# Reading a minibinder's interface with Ectocarpus profilin

The surface this binder covers on Ectocarpus profilin is mostly helical: the target's N-terminal helix, flanked by patches nearer its C-terminus. The binder is a 77-residue miniprotein. Every structure and every effect on binding described here comes from computation, not experiment.

Target sequence: MSGWNAYVDTQLVATGAVCQAGIFGKADMQCYANAGDFQLRGYNTAVTGDDGVERDTAINEAADMLGFVTSGTKAATGWRMNGTKYVVLRELEGPVLYLKRTKGSACFACTNTLVIVGVFDDEACKEHHPSSTAGALACNKAVEDLAEYLRSAGY

Starting binder: NERPIRPEEAEDPENQRLYEEFKRLSRAYRKATPEELDEVFRRLMAVIRRALKRMGGLYLTARRAISAQYARRKAAQ

The predicted pose of the binder on its target:
């Protein structure tokens, strides 16, 4: 049994508020668990700079996330996961990020050795969480609870 | 309260079988028609309860979430 996938399936996906999820090694962003085909991707996209000019920009989501967990600095190109750009609504100690996108949200949390991400989507999660606000809160809670559970296990 | 799964528990073939059944029944539960719901729920909860006896607190969140979901789906009928 992949113990990492079991955590994702039993503690994130089972809540009905998490349609995509990942667990990664904090040191290298190697993926240990996945649900919903959640990946940190590389691609080119148009990014508007501080000067208002749009430029075709290479994005490496894993490298950007690794940079954040090692230095605390968020990439100037925005917070991007699985090809989607999020707004950071809140940063808490841990770090923990509450993230927002159109018709969805996500939570990012760290332990000593792991990064945990859960994604809520209005449409994908509507059966059990038709309220976007309640669903986003449930997703955040599930991710933070799993992070605490894994910390108690020594991670 | 909820202890982490031990390495020997993760490698145990019966625990692996229970995890595979949990995945299968969770999918069936998400897709269940009103006619199928009660039977799929009973089977899923039986797997969860057995897994909880064997693997510490790994399935506690799933038990709580699926029970609450089921209660809401039944109340909506």
């Amino acid at each position: 049994m992949s113990g990492w996938n079991a955590y994702v399936d039993t503690q994130l996906v089972a809540t009905g508020a998490v349609c995509q999820a990942g667990i990664f090694g904090k040191a290298d962003m190697q993926c240990y668990a996945n649900a919903g085909d959640f990946q940190l991707r590389g691609y080119n996209t148009a990014v508007t700079g501080d000067d208002g000019v749009e430029r075709d920009t290479a994005i490496n989501e894993a490298a950007d996330m690794l940079g954040f967990v090692t230095s605390g600095t968020k990439a100037a190109t925005g917070w991007r996961m699985n090809g989607t750009k999020y707004v950071v609504l809140r940063e808490l100690e841990g770090p923990v990020l509450y993230l927002k996108r159109t018709k969805g949200s996500a939570c990012f949390a760290c332990t000593n050795t792991l990064v945990i991400v859960g994604v809520f989507d209005d449409e994908a999660c509507k059966e059990h969480h038709p309220s976007s606000t309640a669903g986003a809160l449930a997703c955040n809670k599930a991710v933070e609870d799993l992070a605490e559970y894994l910390r108690s296990a020594g991670y | 309260n909820e202890r982490p799964i031990r390495p020997e528990e993760a490698e145990d073939p019966e625990n692996q079988r229970l995890y595979e059944e949990f995945k299968r029944l969770s999918r069936a539960y998400r897709k269940a028609t009103p006619e199928e719901l009660d039977e799929v729920f009973r089977r899923l909860m039986a797997v969860i309860r057995r897994a909880l006896k064997r693997m510490g607190g790994l399935y506690l969140t799933a038990r709580r979430a699926i029970s609450a979901q089921y209660a809401r789906r039944k109340a909506a009928q």

Each variant is built on the running best, initially the starting binder, and compared with it. Swaps always name binder residues.

## The binder's N-terminal loop and helix 4

Problem: Asn1, at the tip of the binder's loop, has no stable target contact. Is Asn1Ser enhancing, neutral or detrimental for predicted affinity?

Solution: Neutral, so it is not kept. Ser1 finds no partner either, which probably explains the tie, although binder Gln16 loses its contact with target Met1.

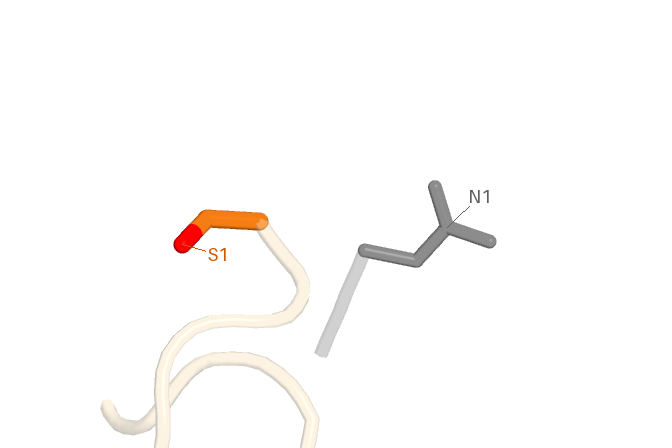
Asn1Ser, with the old binder laid onto the new pose, the old side chain gray and the new one orange; no target residue (blue in the close-ups) is near enough to draw. Dashes in these pictures mark polar contacts in a single prediction; the description keeps to bonds found in a majority of the models.

Problem: Binder Pro4, in the same loop, rests against target Ala153. Is Pro4Tyr an upgrade for predicted binding?

Solution: No, it is a large downgrade and is dropped. Tyr4 touches target Tyr7, Tyr149 and Ala153, and its backbone hydrogen-bonds to Tyr149. Binder Thr61 gains a hydrogen bond to target Gln11, while binder Ala62 loses its backbone bond to target Thr10. These contacts do not readily explain so large a fall.

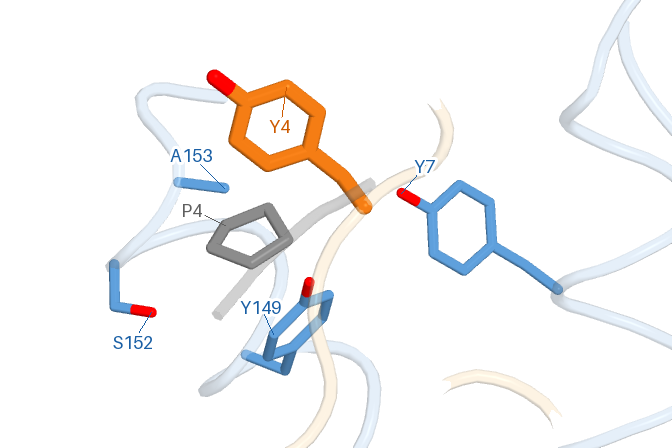
Pro4Tyr beside target Tyr7, Tyr149, Ser152 and Ala153.

Problem: Binder Glu2 grazes target Tyr149, while binder Asn1 and Ala68 (helix 4) have no lasting contacts. Would Asn1Gln/Glu2Pro/Ala68Arg be expected to bind better or worse than the running best?

Solution: Neither; about the same, so the running best stands. Pro2 settles against target Tyr149, apparently to little benefit, and the other two new residues stay unengaged.

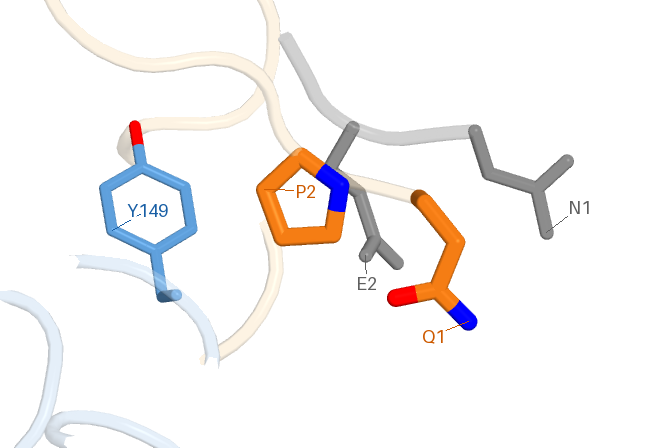
Glu2Pro and Asn1Gln with target Tyr149.

Problem: Binder Arg3 hydrogen-bonds through its backbone to target Tyr149, Pro4 meets target Ala153, and Tyr59 in helix 4 leans on target Thr10. Tell me whether Arg3Glu/Pro4Tyr/Tyr59Phe leaves predicted binding better or worse.

Solution: Far worse, and the variant is discarded. It cannot be placed reliably on the target, so its contacts are unknown. Pro4Tyr is a suspect, having hurt alone, but the other swaps may contribute.

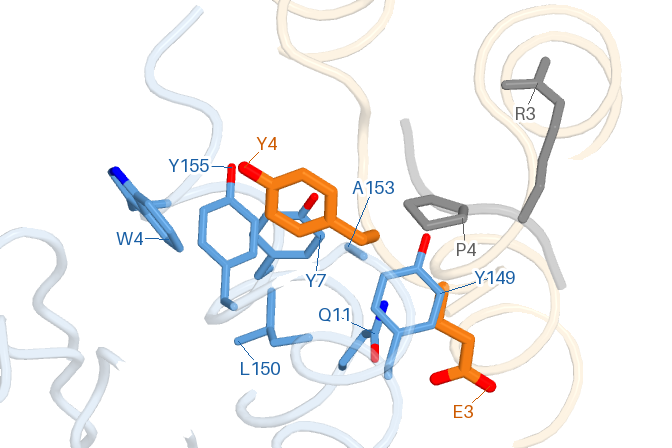
Pro4Tyr and Arg3Glu laid onto the earlier design's pose, near target Trp4, Tyr7, Gln11, Tyr149 and Ala153.

Problem: In binder helix 4, Leu58 lies against target Ala6 and Tyr7, with its backbone bonded to target Thr10 and Gln11. Binder Gly57 brushes target Gln11 and Tyr149, and binder Ala65 brushes target Ala14 and Thr15. Does Gly57Asp/Leu58Thr/Ala65Pro help or hurt?

Solution: It hurts predicted binding badly and is dropped. No trustworthy bound arrangement emerges. Crowding by aspartate, loss of leucine's hydrophobic bulk and a helix-breaking proline are all plausible causes, and this variant cannot separate them.

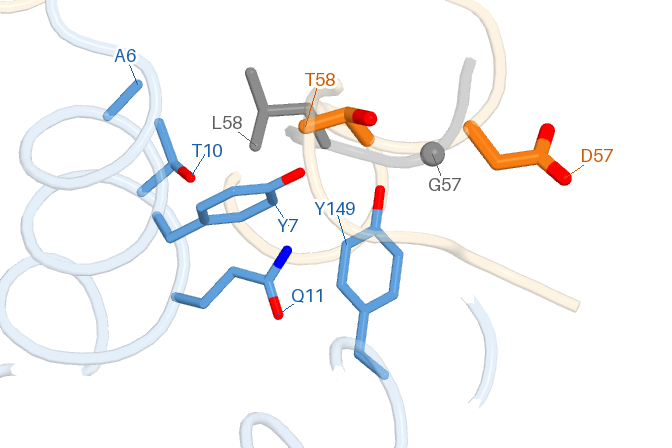
Leu58Thr and Gly57Asp laid onto the earlier design's pose, with target Ala6, Tyr7, Thr10, Gln11 and Tyr149.

## Around target Glu127 and Tyr7

Problem: Binder Arg73, late in helix 4, forms a salt bridge with target Glu127 and touches target His128. Could you say whether Arg73Lys tends to improve or spoil binding?

Solution: It is predicted to improve it, and this variant becomes the running best. Lys73 keeps the salt bridge without the His128 contact, and binder Gln16 parts from target Met1. Both side chains offer a positive charge to the glutamate, and the contacts leave the gain unexplained.

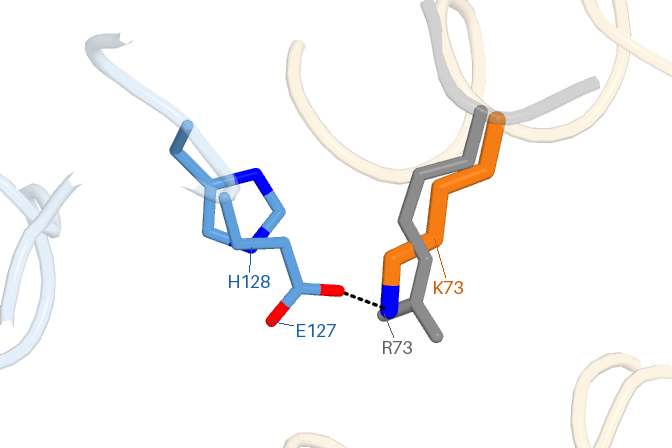
Arg73Lys with target Glu127 and His128.

Problem: In the running best, Pro4 in the binder's loop sits against target Tyr149 and Ala153. How would you classify Pro4Met: enhancing, neutral or detrimental?

Solution: Enhancing for computed affinity, so it is carried forward. Met4 nestles against target Tyr7, Gln11 and Tyr149, with a backbone hydrogen bond to Tyr149. Binder Pro7 now touches target Gly3 and binder Thr61 bonds to target Gln11, though binder Ala62 loses its bond to target Thr10. A flexible, hydrophobic side chain may adapt well to the two aromatic rings, but Pro4Tyr makes similar contacts, so reaching them is evidently not enough.

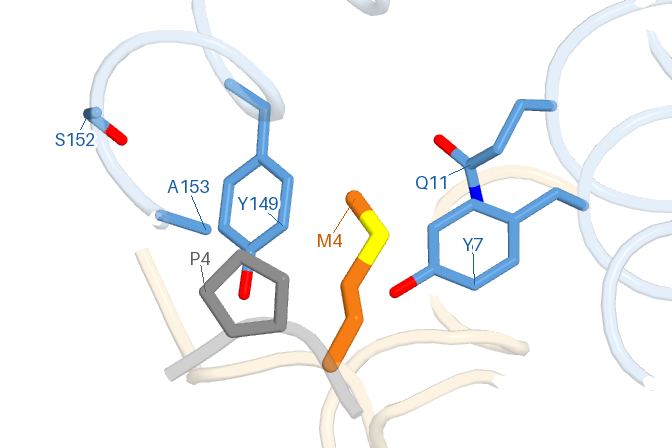
Pro4Met among target Tyr7, Gln11, Tyr149, Ser152 and Ala153.

Problem: Binder Ile5 (loop) bonds through its backbone to target Tyr7, binder Ala10 (helix 1) just reaches target Gly3, and binder Tyr29 (helix 2) has no regular partner. Is Ile5Ala/Ala10Val/Tyr29Trp an upgrade?

Solution: Yes, it is a predicted upgrade, and all three swaps are kept. Ala5 retains the backbone bond, Val10 presses on target Gly3 and Ala6, and Trp29 skims target His128. Binder Ala62 regains its bond to target Thr10, and binder Gln69 bonds to the backbone of target Thr15. Valine may fill space over two small target residues, but no swap can be credited alone.

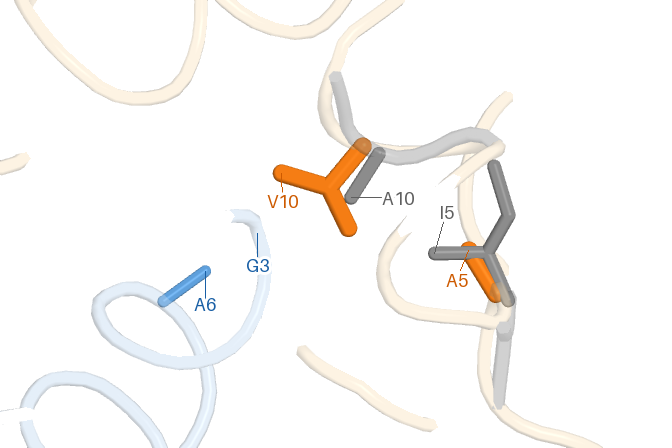
Ala10Val and Ile5Ala with target Gly3 and Ala6.

Problem: Binder Met4 contacts target Tyr7, Gln11 and Tyr149. Would the Met4Tyr variant bind better or worse than the running best?

Solution: Neither; modelled binding is about the same, and methionine stays. Tyr4 has the same partners and the same backbone bond to target Tyr149. Since tyrosine fares so poorly here in the starting binder, its effect seems to depend on the surrounding sequence, perhaps including the smaller neighbor at position 5.

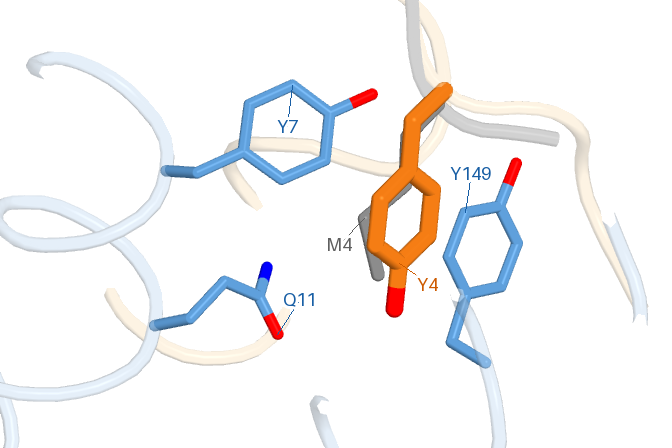
Met4Tyr with target Tyr7, Gln11 and Tyr149.

## The edges near target Tyr149, Tyr155 and Glu127

Problem: Binder Asn1 still lacks a steady partner. Tell me whether Asn1Leu leaves binding better or worse.

Solution: Neither; predicted binding looks about equal, and the swap is not kept. Leu1 reaches target Tyr149, but a contact at a probably mobile chain end may be worth little.

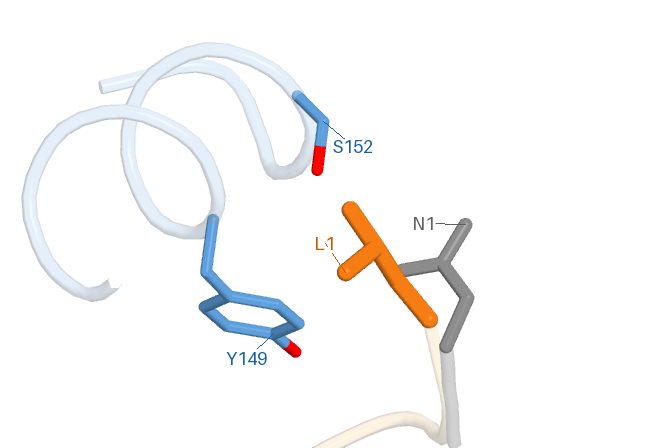
Asn1Leu with target Tyr149 and Ser152.

Problem: Binder Asn1 is unengaged, Glu2 lightly touches target Tyr149, and Lys73 pairs with target Glu127. Does Asn1Ser/Glu2Asn/Lys73Arg help or hurt?

Solution: Neither, by prediction, so the running best stands. Ser1 stays free, Asn2 keeps the light touch, and Arg73 holds the salt bridge while adding target His128. Binder Tyr19 loses contact with target Met1. Keeping the charge pair may be what matters.

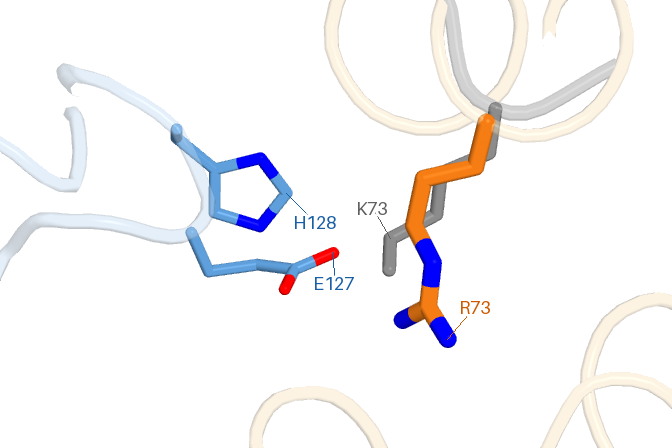
Lys73Arg with target Glu127 and His128.

Problem: Glu2 in the binder's loop only grazes target Tyr149. Could you say whether Glu2Thr tends to improve or spoil predicted binding?

Solution: It seems to do neither and is set aside. Thr2 is just as peripheral, which probably explains the tie, although binder Arg6 now rests on target Tyr155.

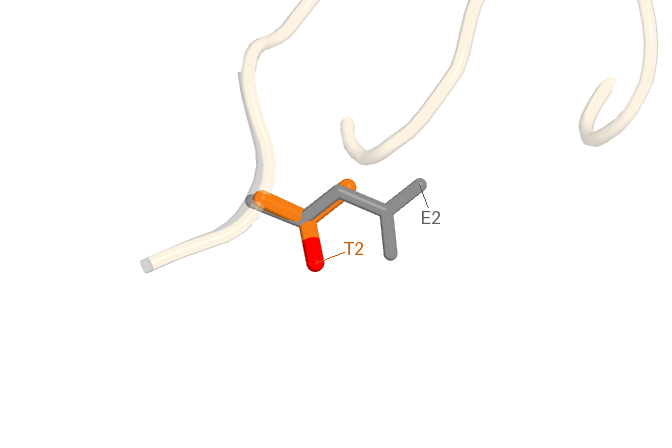
Glu2Thr, with no target residue close enough to draw.

Problem: In the running best, Arg6 in the binder's loop makes only glancing contact with target Tyr7 and Tyr155. Is Arg6Asn enhancing, neutral or detrimental?

Solution: Neutral for computed affinity, so arginine stays. Asn6 brushes the same residues, suggesting that neither length nor positive charge is needed here.

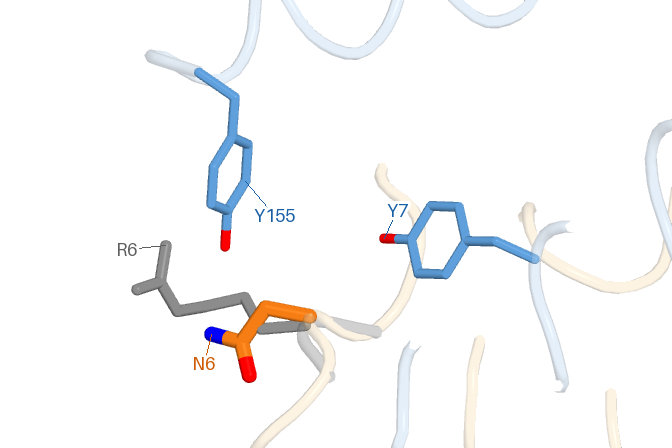
Arg6Asn with target Tyr7 and Tyr155.

Problem: The backbone of binder Ala5 hydrogen-bonds to target Tyr7. Is Ala5Glu an upgrade?

Solution: No, it is a predicted downgrade and is dropped. The Glu5 backbone bonds to target Tyr155 instead. Binder Met4 leaves target Tyr7 and Gln11, loses its bond to target Tyr149, and moves to target Trp4, Tyr32 and Thr113. The charged side chain appears to push the loop into a less favorable position.

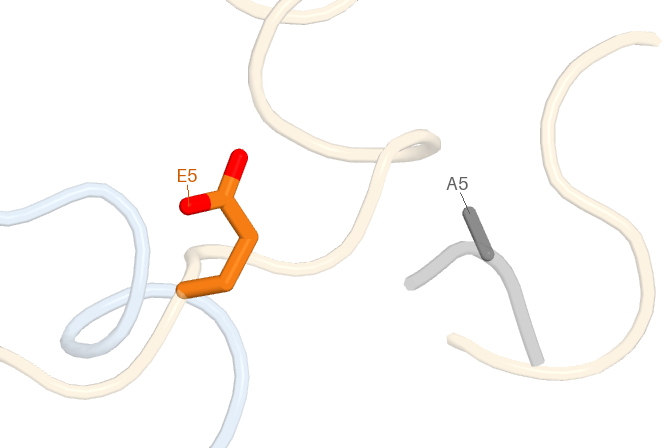
Ala5Glu, with the old binder laid onto the new pose and no target residue close enough to draw.

Problem: Binder Asn1 has no firm hold on the target. Would Asn1Ala be expected to bind better or worse?

Solution: Neither; about the same, so asparagine remains. Ala1 merely skims target Tyr149, consistent with a position that contributes little.

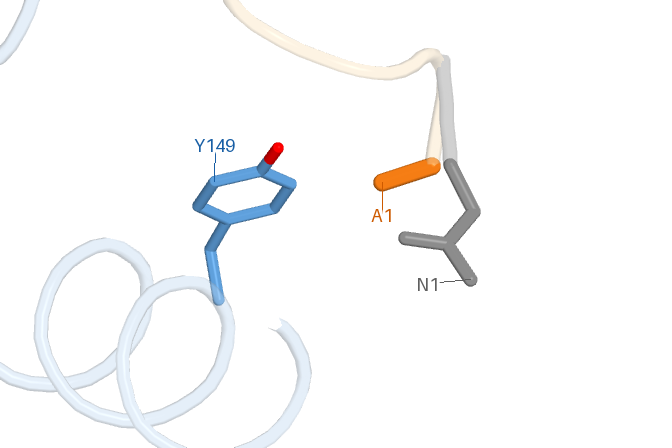
Asn1Ala with target Tyr149.

## Along binder helix 4

Problem: Binder Lys73 forms a salt bridge with target Glu127. Tell me whether Lys73Arg alone leaves predicted binding better or worse.

Solution: Neither; it looks about equal, and lysine stays. Arg73 keeps the bridge. Binder Arg6 gains target Tyr155, binder Tyr19 loses target Met1, and binder Ala62 loses its bond to target Thr10. Lysine's earlier advantage does not reappear, so it may depend on context.

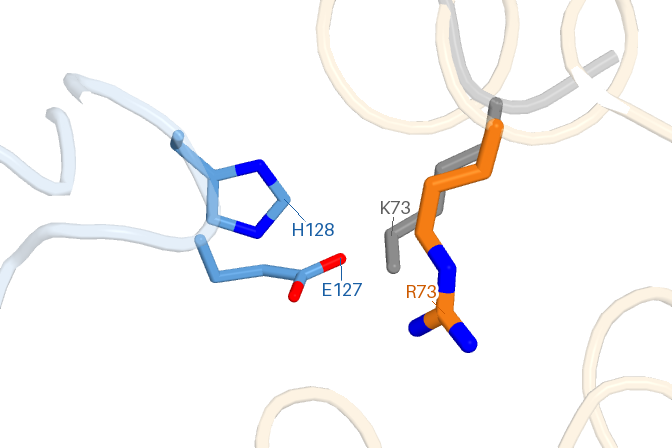
Lys73Arg beside target Glu127 and His128.

Problem: Binder Leu58 lies against target Tyr7, and its backbone bonds to target Thr10 and Gln11. Does Leu58Asp help or hurt?

Solution: It hurts predicted binding greatly and is rejected. Asp58 keeps the backbone bonds but loses target Tyr7. Binder Pro7 and Glu11 lose their contacts with target Gly3, as does binder Tyr19 with target Met1. New hydrogen bonds, from binder Arg6 to the backbone of target Ala153 and from binder Gln16 to target Ser2, do not compensate. The likely cause is a charge placed where a hydrophobic side chain covered an aromatic ring.

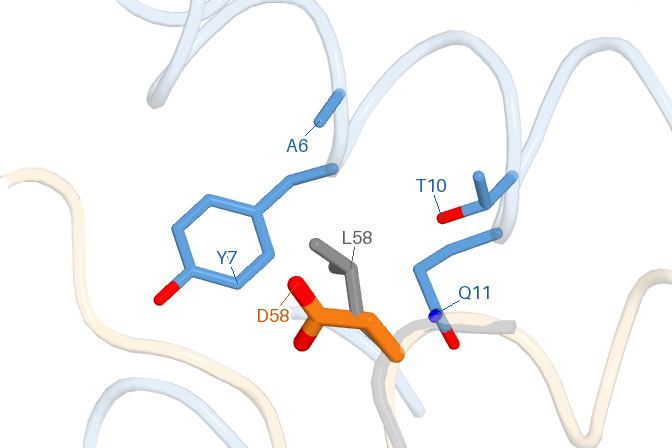
Leu58Asp with target Ala6, Tyr7, Thr10 and Gln11.

## The whole interface

The best design overall carries Pro4Met/Ile5Ala/Ala10Val/Tyr29Trp/Arg73Lys. It is predicted to bind far better than the starting binder, with a confidently modelled interface.

Final binder: NERMARPEEVEDPENQRLYEEFKRLSRAWRKATPEELDEVFRRLMAVIRRALKRMGGLYLTARRAISAQYARKKAAQ

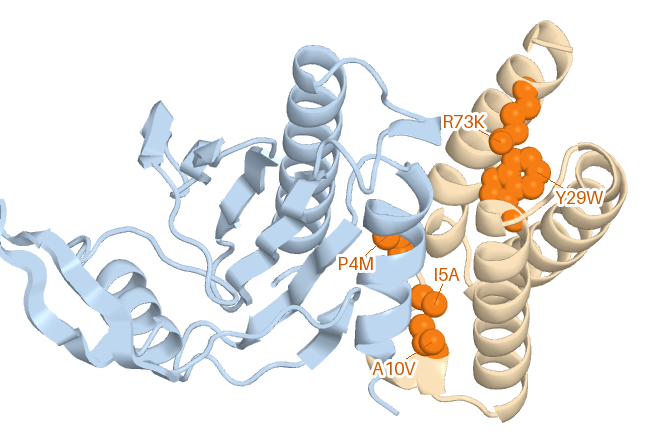
The final complex, with the target pale blue, the binder pale orange and side chains that differ from the start as orange spheres.

The predictions favor a binder that covers the target's N-terminal helix with hydrophobic side chains and secures it with hydrogen bonds. Binder Leu58 covers target Tyr7, and binder Phe22, Tyr59 and Ala62 gather around target Thr10. Binder Tyr19 bonds to target Asp9, Thr61 to target Gln11, and Gln69 to the backbone of target Ala14 and Thr15, while binder Pro7, Val10 and Glu11 meet target Gly3. Most of these roles are read from the modelled structure and are not tested by single swaps.

On the binder, the predictions favor hydrophobic leucine at 58, methionine at 4 against the target's tyrosines, and lysine or arginine at 73 facing target Glu127. Ala5, Val10 and Trp29 are favored as a set, and tyrosine at 4 is tolerated only in the later sequence. Positions 1, 2 and 6 appear indifferent to the swaps tried. The predictions argue against acidic side chains at 5 and 58 and, less specifically, against disturbing helix 4 with Gly57Asp/Leu58Thr/Ala65Pro.